# Designing a small binder for signal peptidase I

How does one protein grip a surface where oily side chains lie beside charged ones? Burying hydrocarbon usually pays, but stripping water from a charge or backbone amide costs energy unless a partner replaces it. That is the problem posed by our target, signal peptidase I from the Terrabacteria group.

Target sequence: MSSESDSPTPQTPPAQPAASQPKADSPLMEGIKTIGLSVVLALGIRTFVAEARYIPSESMLPTLEVNDRLIVEKISYHFNPPRRGDIIVFHPTEALKQQNPSLNEAFIKRVIGLPGETVQVTGGRVLINGQPLEENYIQSPPDYQWGPEKVPADSFLVLGDNRNNSYDSHFWGYVPRQNIIGRAVVRFWPVNRLGELGPPPSY

Starting binder, 84 residues: MLTPSQRAFRIAKKIFEFVDAVMDILGYKEFEPMRDLSEKLKEVMEENKNGEMTKEILILLIGYVLLAINYIENGPNPEKVKAP

The two are predicted to dock like this:
């Protein structure tokens, strides 16, 4: 008959709800391993799948308001190129860094010009290959002239929805595909404006 | 037998409860978006009598989890998209 279980110093995991003791037995080490695994999985998700971003400026009005928090997904652009009307998050371009070398923060703008297209802004509207683009998401018609210019290969022309208050491609040029972090898909905060990011483009 | 939507909701509820407990322990619900999302998720999940996954629950949960990841990684104001 075994009565061996009487003496060992018991270090029972179920009895320790929050044990963070250095060099302790298996329960502490299991807690550390669980937290560590959770962190690794969380970083993997953020790196490869999706991330949260918030909006610090008015350049995407009326679509995005200051302090909106968005889900940015990072998967679809591994399989498909950005499409006209996508709202993208991207790293600062070389042109932007030349104007402000300390600039490291990501930008958010709408894809307007696709590779190989000729884009012109004139008469309060955007022309794509000479044809006016119907835009249902802008704050006001653009009050500036730009182009015509042909969008380089593997690059995109991007504009803020608040056309006349946006530091975008009409100042600093094109976004290379490699700079694109992901696509903004939904607002998750504030909760009273939860949902899709404005009307879908109707081109 | 549960439908796929009902399975998804049960999984979502377990994920929320785990993340919410971690955020409580870490004290991160002092950050207003974290608190608001936690409260809204509790509300919509409790009101979900059919036990089916909804678009609202999915968006709130993904946002809550991603916000929690950002807060843990970067501290109180971790999320910037600069759009000057």
């Amino acid at each position: 008959m075994s009565s061996e279980s009487d003496s060992p110093t018991p270090q029972t995991p179920p009895a320790q709800p929050a044990a963070s003791q250095p060099k302790a037995d298996s329960p502490l080490m299991e807690g550390i391993k669980t937290i560590g695994l959770s962190v690794v999985l969380a970083l993997g998700i953020r790196t490869f799948v999706a991330e949260a971003r918030y909006i610090p400026s008015e350049s995407m009005l009326p679509t995005l308001e200051v302090n909106d928090r968005l889900i940015v997904e990072k998967i679809s652009y591994h399989f498909n190129p950005p499409r006209r009307g996508d709202i993208i998050v991207f790293h600062p371009t070389e042109a932007l860094k030349q104007q402000n070398p300390s600039l490291n923060e990501a930008f958010i703008k709408r894809v307007i010009g696709l590779p190989g297209e000729t884009v012109q802004v004139t008469g309060g509207r955007v022309l794509i290959n000479g044809q006016p683009l119907e835009e249902n998401y802008i704050q006001s018609p653009p009050d500036y002239q730009w182009g015509p210019e042909k969008v380089p290969a593997d690059s995109f022309l991007v504009l803020g929805d608040n056309r006349n208050n946006s530091y975008d491609s009409h100042f600093w040029g094109y976004v290379p595909r490699q700079n694109i972090i992901g696509r903004a898909v939904v607002r998750f905060w504030p909760v009273n404006r939860l949902g899709e990011l404005g009307p879908p483009p109707s081109y | 037998m549960l439908t796929p939507s009902q399975r998804a909701f049960r999984i979502a509820k377990k994920i929320f409860e785990f993340v919410d407990a971690v955020m409580d322990i870490l004290g991160y619900k002092e950050f207003e978006p974290m608190r608001d999302l936690s409260e809204k998720l509790k509300e919509v999940m409790e009101e979900n009598k059919n036990g089916e996954m909804t678009k609202e629950i999915l968006i709130l949960l993904i946002g809550y989890v991603l916000l929690a990841i950002n807060y843990i990684e970067n501290g109180p104001n971790p999320e910037k998209v600069k759009a000057p």

All structures and binding outcomes here come from computation, not measurement. Each variant modifies the baseline, the best design so far, and replaces it only if predicted to bind better. Changed residues always belong to the binder.

## L67->Y and E79->L

L67, in helix 3, rests against target F188, while loop residue E79 touches target R53 and Y54. Is the binder improved by L67->Y and E79->L?

Prediction: It appears not; binding worsens sharply. Y67 trades F188 for a hydrogen bond to target R69, L79 only grazes the target, and binder D36 loses its hydrogen bond to target W189. The new polar bond probably cannot repay these losses.

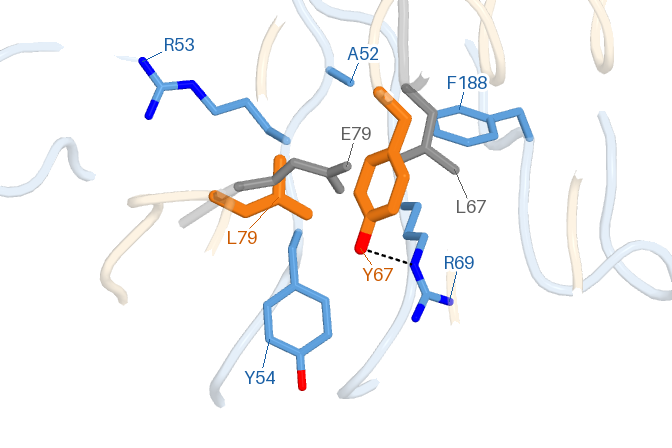
E79->L and L67->Y near target R53, Y54, R69 and F188, with old side chains gray, new ones orange and target residues blue. These views use one predicted model apiece and draw its polar contacts as dashes; a bond that most other predictions lack is treated as absent in the text.

## K80->R

Loop residue K80 touches target Y54 and hydrogen-bonds through its backbone to R53. Is K80->R bad news for binding?

Prediction: No, it's neutral news. R80 gives up those contacts and approaches the like charge of target R46, at surprisingly little cost.

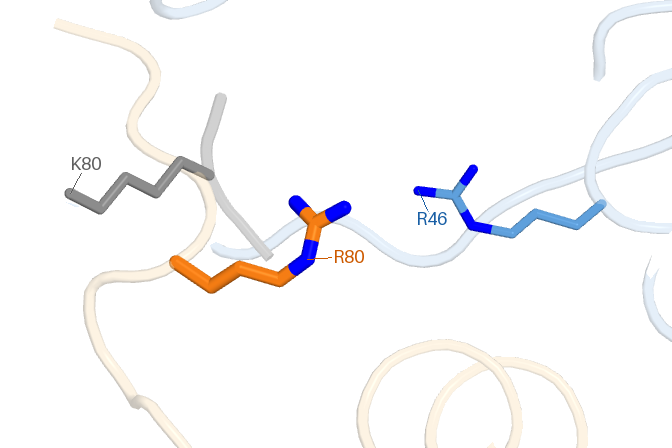
K80->R near target R46, with the old binder overlaid on the new pose.

## F31->Y and L66->V

Loop residue F31 brushes target R69, and L66 in helix 3 covers target A50, E51, A52 and I71. Do F31->Y and L66->V leave binding unchanged?

Prediction: No, binding goes down. Y31 finds no lasting partner, and V66 misses I71. Valine may be too short, though either change could be responsible.

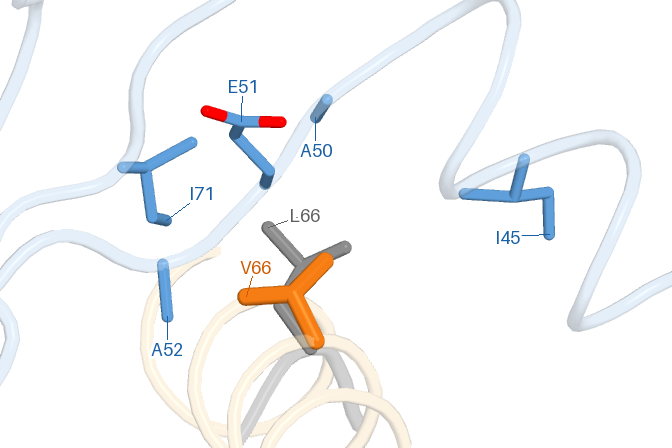
L66->V beside target A50, E51, A52 and I71.

## K40->Y and K82->H

K40 in helix 2 touches target V191. K82, in the binder's tail, meets target L103 and E105 and bonds backbone to backbone with A106. Do K40->Y and K82->H improve the binder?

Prediction: It appears not; binding stays about level. Both keep their partners, and H82 adds contact with target F107 and a hydrogen bond to E105. Extra contacts need not mean extra affinity.

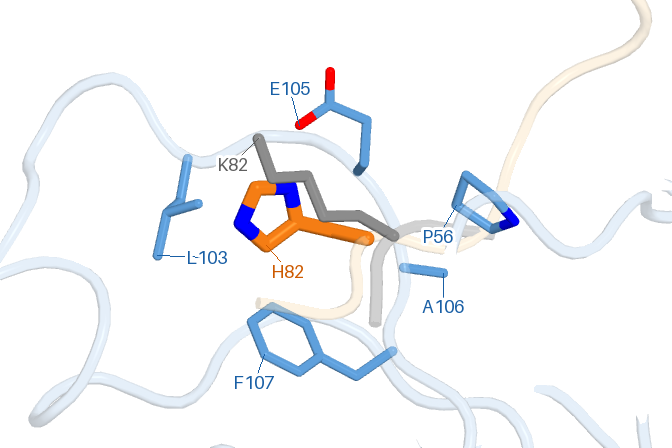
K82->H among target L103, E105, A106 and F107.

## I62->L

I62 in helix 3 leans on target I71. Is I62->L bad news?

Prediction: No, good news: binding rises, and this becomes the baseline. L62 still meets I71, and the tail actually loses some contact, so contacts alone don't explain the gain. Leucine, branching farther from the backbone, may suit the helix or the oily surface better.

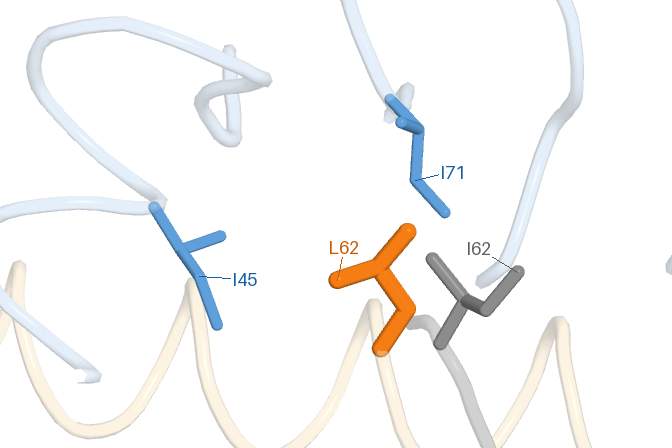
I62->L near target I45 and I71.

## F18->W and D36->M

F18 in helix 1 lies against target T34 and S38, and D36 in helix 2 hydrogen-bonds to target W189. Do F18->W and D36->M leave binding unchanged?

Prediction: No, it falls. W18 shifts to the target's L37, while M36 touches W189 without the hydrogen bond. The bulkier ring, the missing bond or both could be at fault.

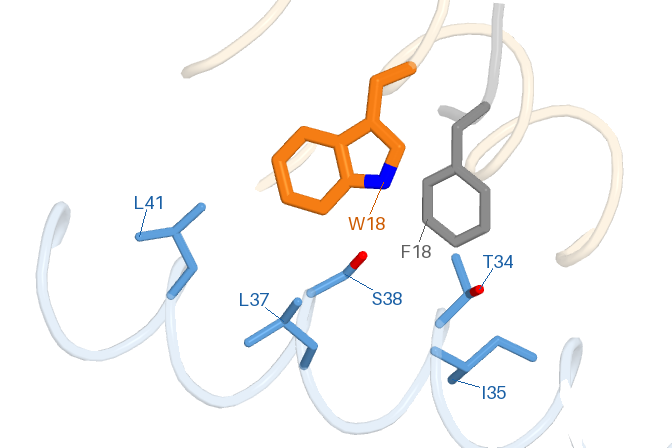
F18->W along target T34, I35, L37 and S38.

## L66->F and E73->Q

In helix 3, L66 spans target R46, A50, E51, A52 and I71, and E73 forms a salt bridge with R46. Is the binder improved by L66->F and E73->Q?

Prediction: It appears not; binding weakens. F66 reaches target I45 but leaves R46, A52 and I71. Q73 hydrogen-bonds to R46 without an opposite charge. Both plausibly loosen the helix's hold.

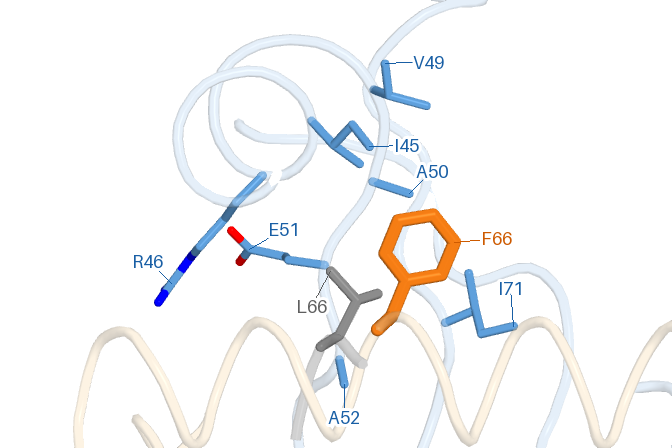
L66->F amid target I45, R46, A52 and I71.

## E56->A and L62->R

Also in helix 3, E56 touches target L194, and L62 meets target I71. Are E56->A and L62->R bad news?

Prediction: Yes, binding suffers badly. A56 loses touch with the target, and R62 hardly reaches I71. A charge beside that oily residue is probably costly, although the shortened side chain at 56 may contribute.

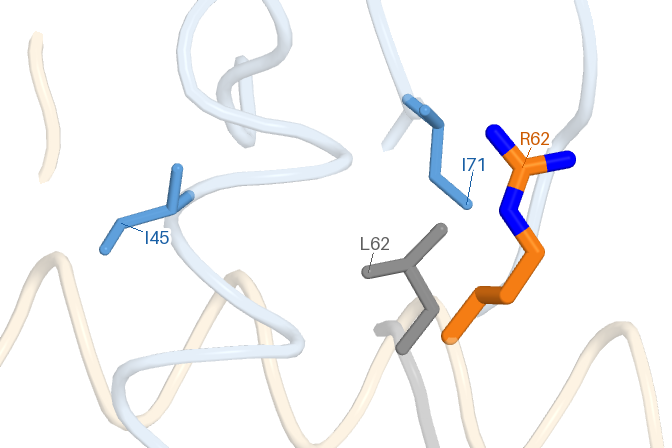
L62->R near target I45 and I71.

## E56->Q

The baseline's E56 lies against target L194. Does removing its charge with E56->Q leave binding unchanged?

Prediction: Yes, essentially unchanged. Q56, similar in length, keeps the L194 contact, suggesting that the charge is dispensable.

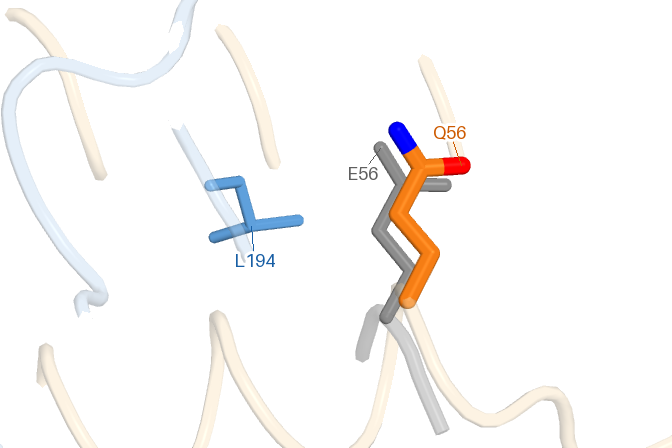
E56->Q beside target L194.

## F18->Y, E56->D and G63->N

F18 touches target T34 and S38, E56 touches L194, and G63 in helix 3 skims target I71 and F188. Do F18->Y, E56->D and G63->N improve the binder?

Prediction: It appears not; binding drops steeply. The modelled complex is too uncertain to read contacts from. Crowding where glycine sat is one possibility among the three changes.

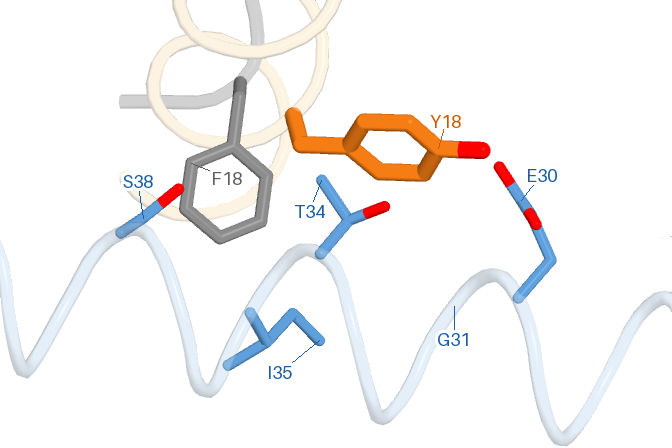
F18->Y near target T34, I35 and S38.

## V81->T and K82->N

In the baseline's tail, V81 touches target Y54 and K82 touches target E105. Are V81->T and K82->N bad news?

Prediction: No, binding strengthens, and both join the baseline. The backbones of T81 and binder A83 hydrogen-bond with that of Y54. N82 bonds through its backbone to target R53 and touches P56 and E105. Together the changes seem to seat the tail better along the target's strand.

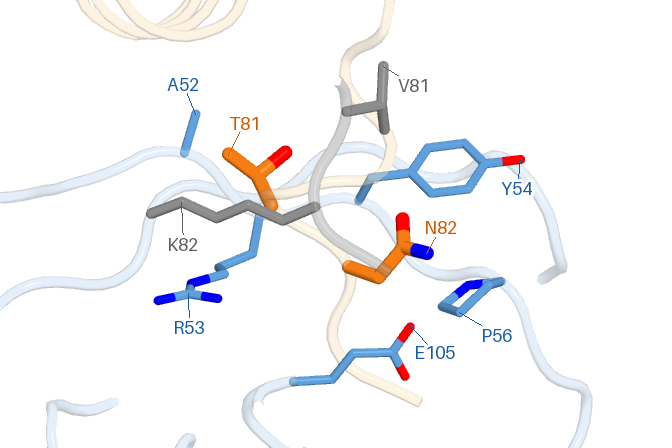
K82->N and V81->T near target R53, Y54, P56 and E105, with the old binder overlaid on the new pose.

## F18->K and L66->F

F18 still meets target T34 and S38, and L66 covers A50, E51, A52 and I71. Do F18->K and L66->F leave binding unchanged?

Prediction: No, it declines. K18 makes no stable contact, F66 again trades A52 and I71 for I45, and binder L62 also loses I71. The ring at 66 may disturb its neighbor's fit, but it is never tested alone.

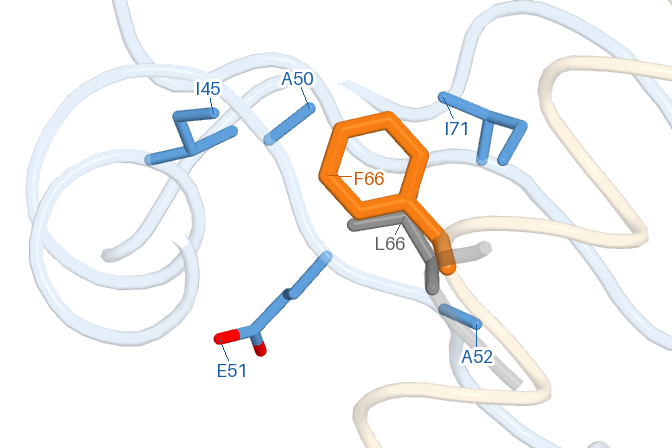
L66->F near target I45, A50, A52 and I71.

## L62->F, N82->Y and P84->I

L62 touches target I71, and N82 meets R53, P56 and E105. Terminal P84 touches target P56, E105 and F107 and shares a backbone bond with I108. Is the binder improved by L62->F, N82->Y and P84->I?

Prediction: It appears so, and all three enter the baseline. F62 adds target A50, Y82 adds Y54, and I84 adds backbone hydrogen bonds to A106 and K109, though binder N70 loses its bond to target A52. Broader rings and a backbone NH, which proline lacks, may all help; their shares cannot be separated.

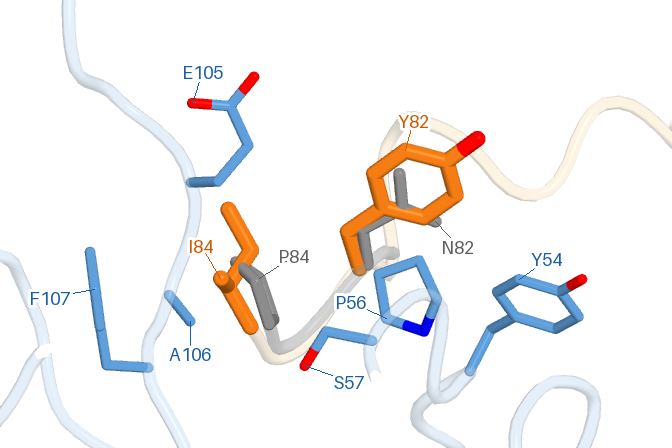
P84->I and N82->Y among target Y54, P56, E105, A106 and F107.

## P33->F and G63->T

P33 in helix 2 nestles against target R69 and W189, while G63 grazes I71 and F188. Are P33->F and G63->T bad news?

Prediction: Yes, binding suffers severely, and no reliable arrangement of the complex emerges. Both changes add bulk near the target, perhaps more than fits.

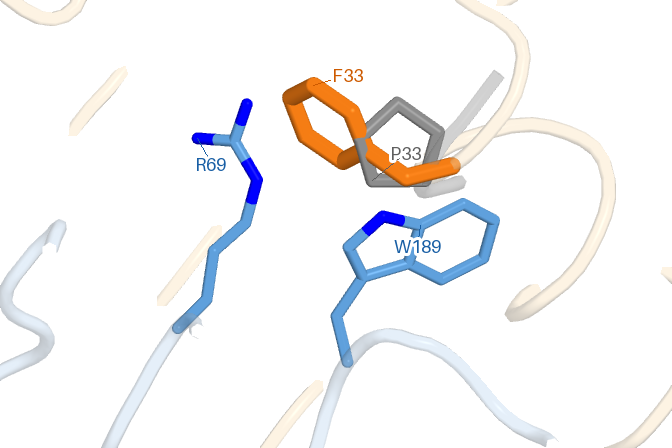
P33->F beside target R69 and W189.

## K55->H and G63->N

K55 in helix 3 forms a salt bridge with target E196, and G63 lies just off I71 and F188. Do K55->H and G63->N leave binding unchanged?

Prediction: No, it goes far down. H55 loses the bridge. N63 touches F188, but contacts from binder helices 1 and 2 fall away. Every variant replacing G63 fares much worse, hinting that the helix needs this clearance, though each carries other changes.

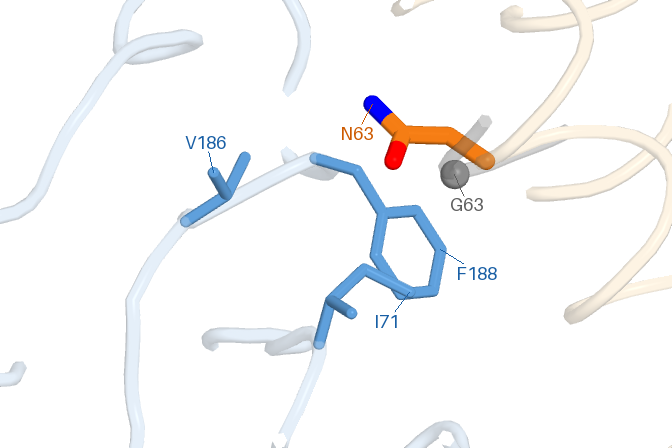
G63->N near target I71, V186 and F188.

## What this target wants

The best design carries I62->F, V81->T, K82->Y and P84->I. It is predicted to bind far better than the start, with a confidently modelled interface.

Final sequence: MLTPSQRAFRIAKKIFEFVDAVMDILGYKEFEPMRDLSEKLKEVMEENKNGEMTKEILILLFGYVLLAINYIENGPNPEKTYAI

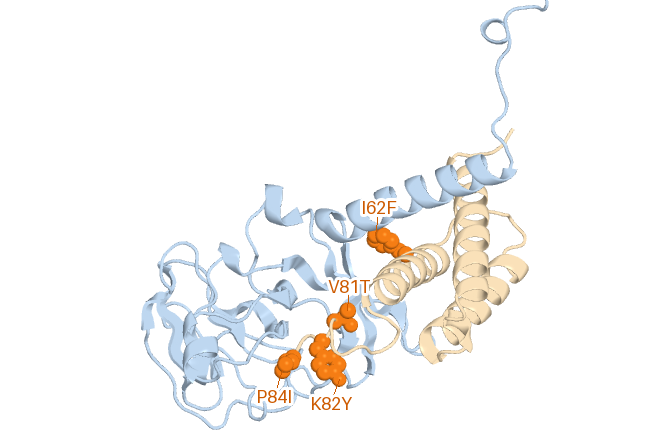
The final complex, with the target pale blue, the binder pale orange and side chains differing from the start as orange spheres.

The predictions favor an oily face on binder helix 3: leucine or phenylalanine at 62 and leucine at 66 against target I71, with I59, L60 and L67 covering target V186, F188 and L194. Position 56 accepts glutamate or glutamine. Around this face, the favored design keeps binder F18 against the target's helix, P33 and D36 at target W189, and salt bridges from binder K55 and E73 to target E196 and R46.

The predictions also favor a tail whose backbone bonds to target R53, Y54 and A106, I108 and K109, with threonine at 81, tyrosine at 82 and isoleucine at 84. They caution against a charge at 62, resizing L66, replacing F18 or adding a side chain at G63, although each warning rests on combined changes.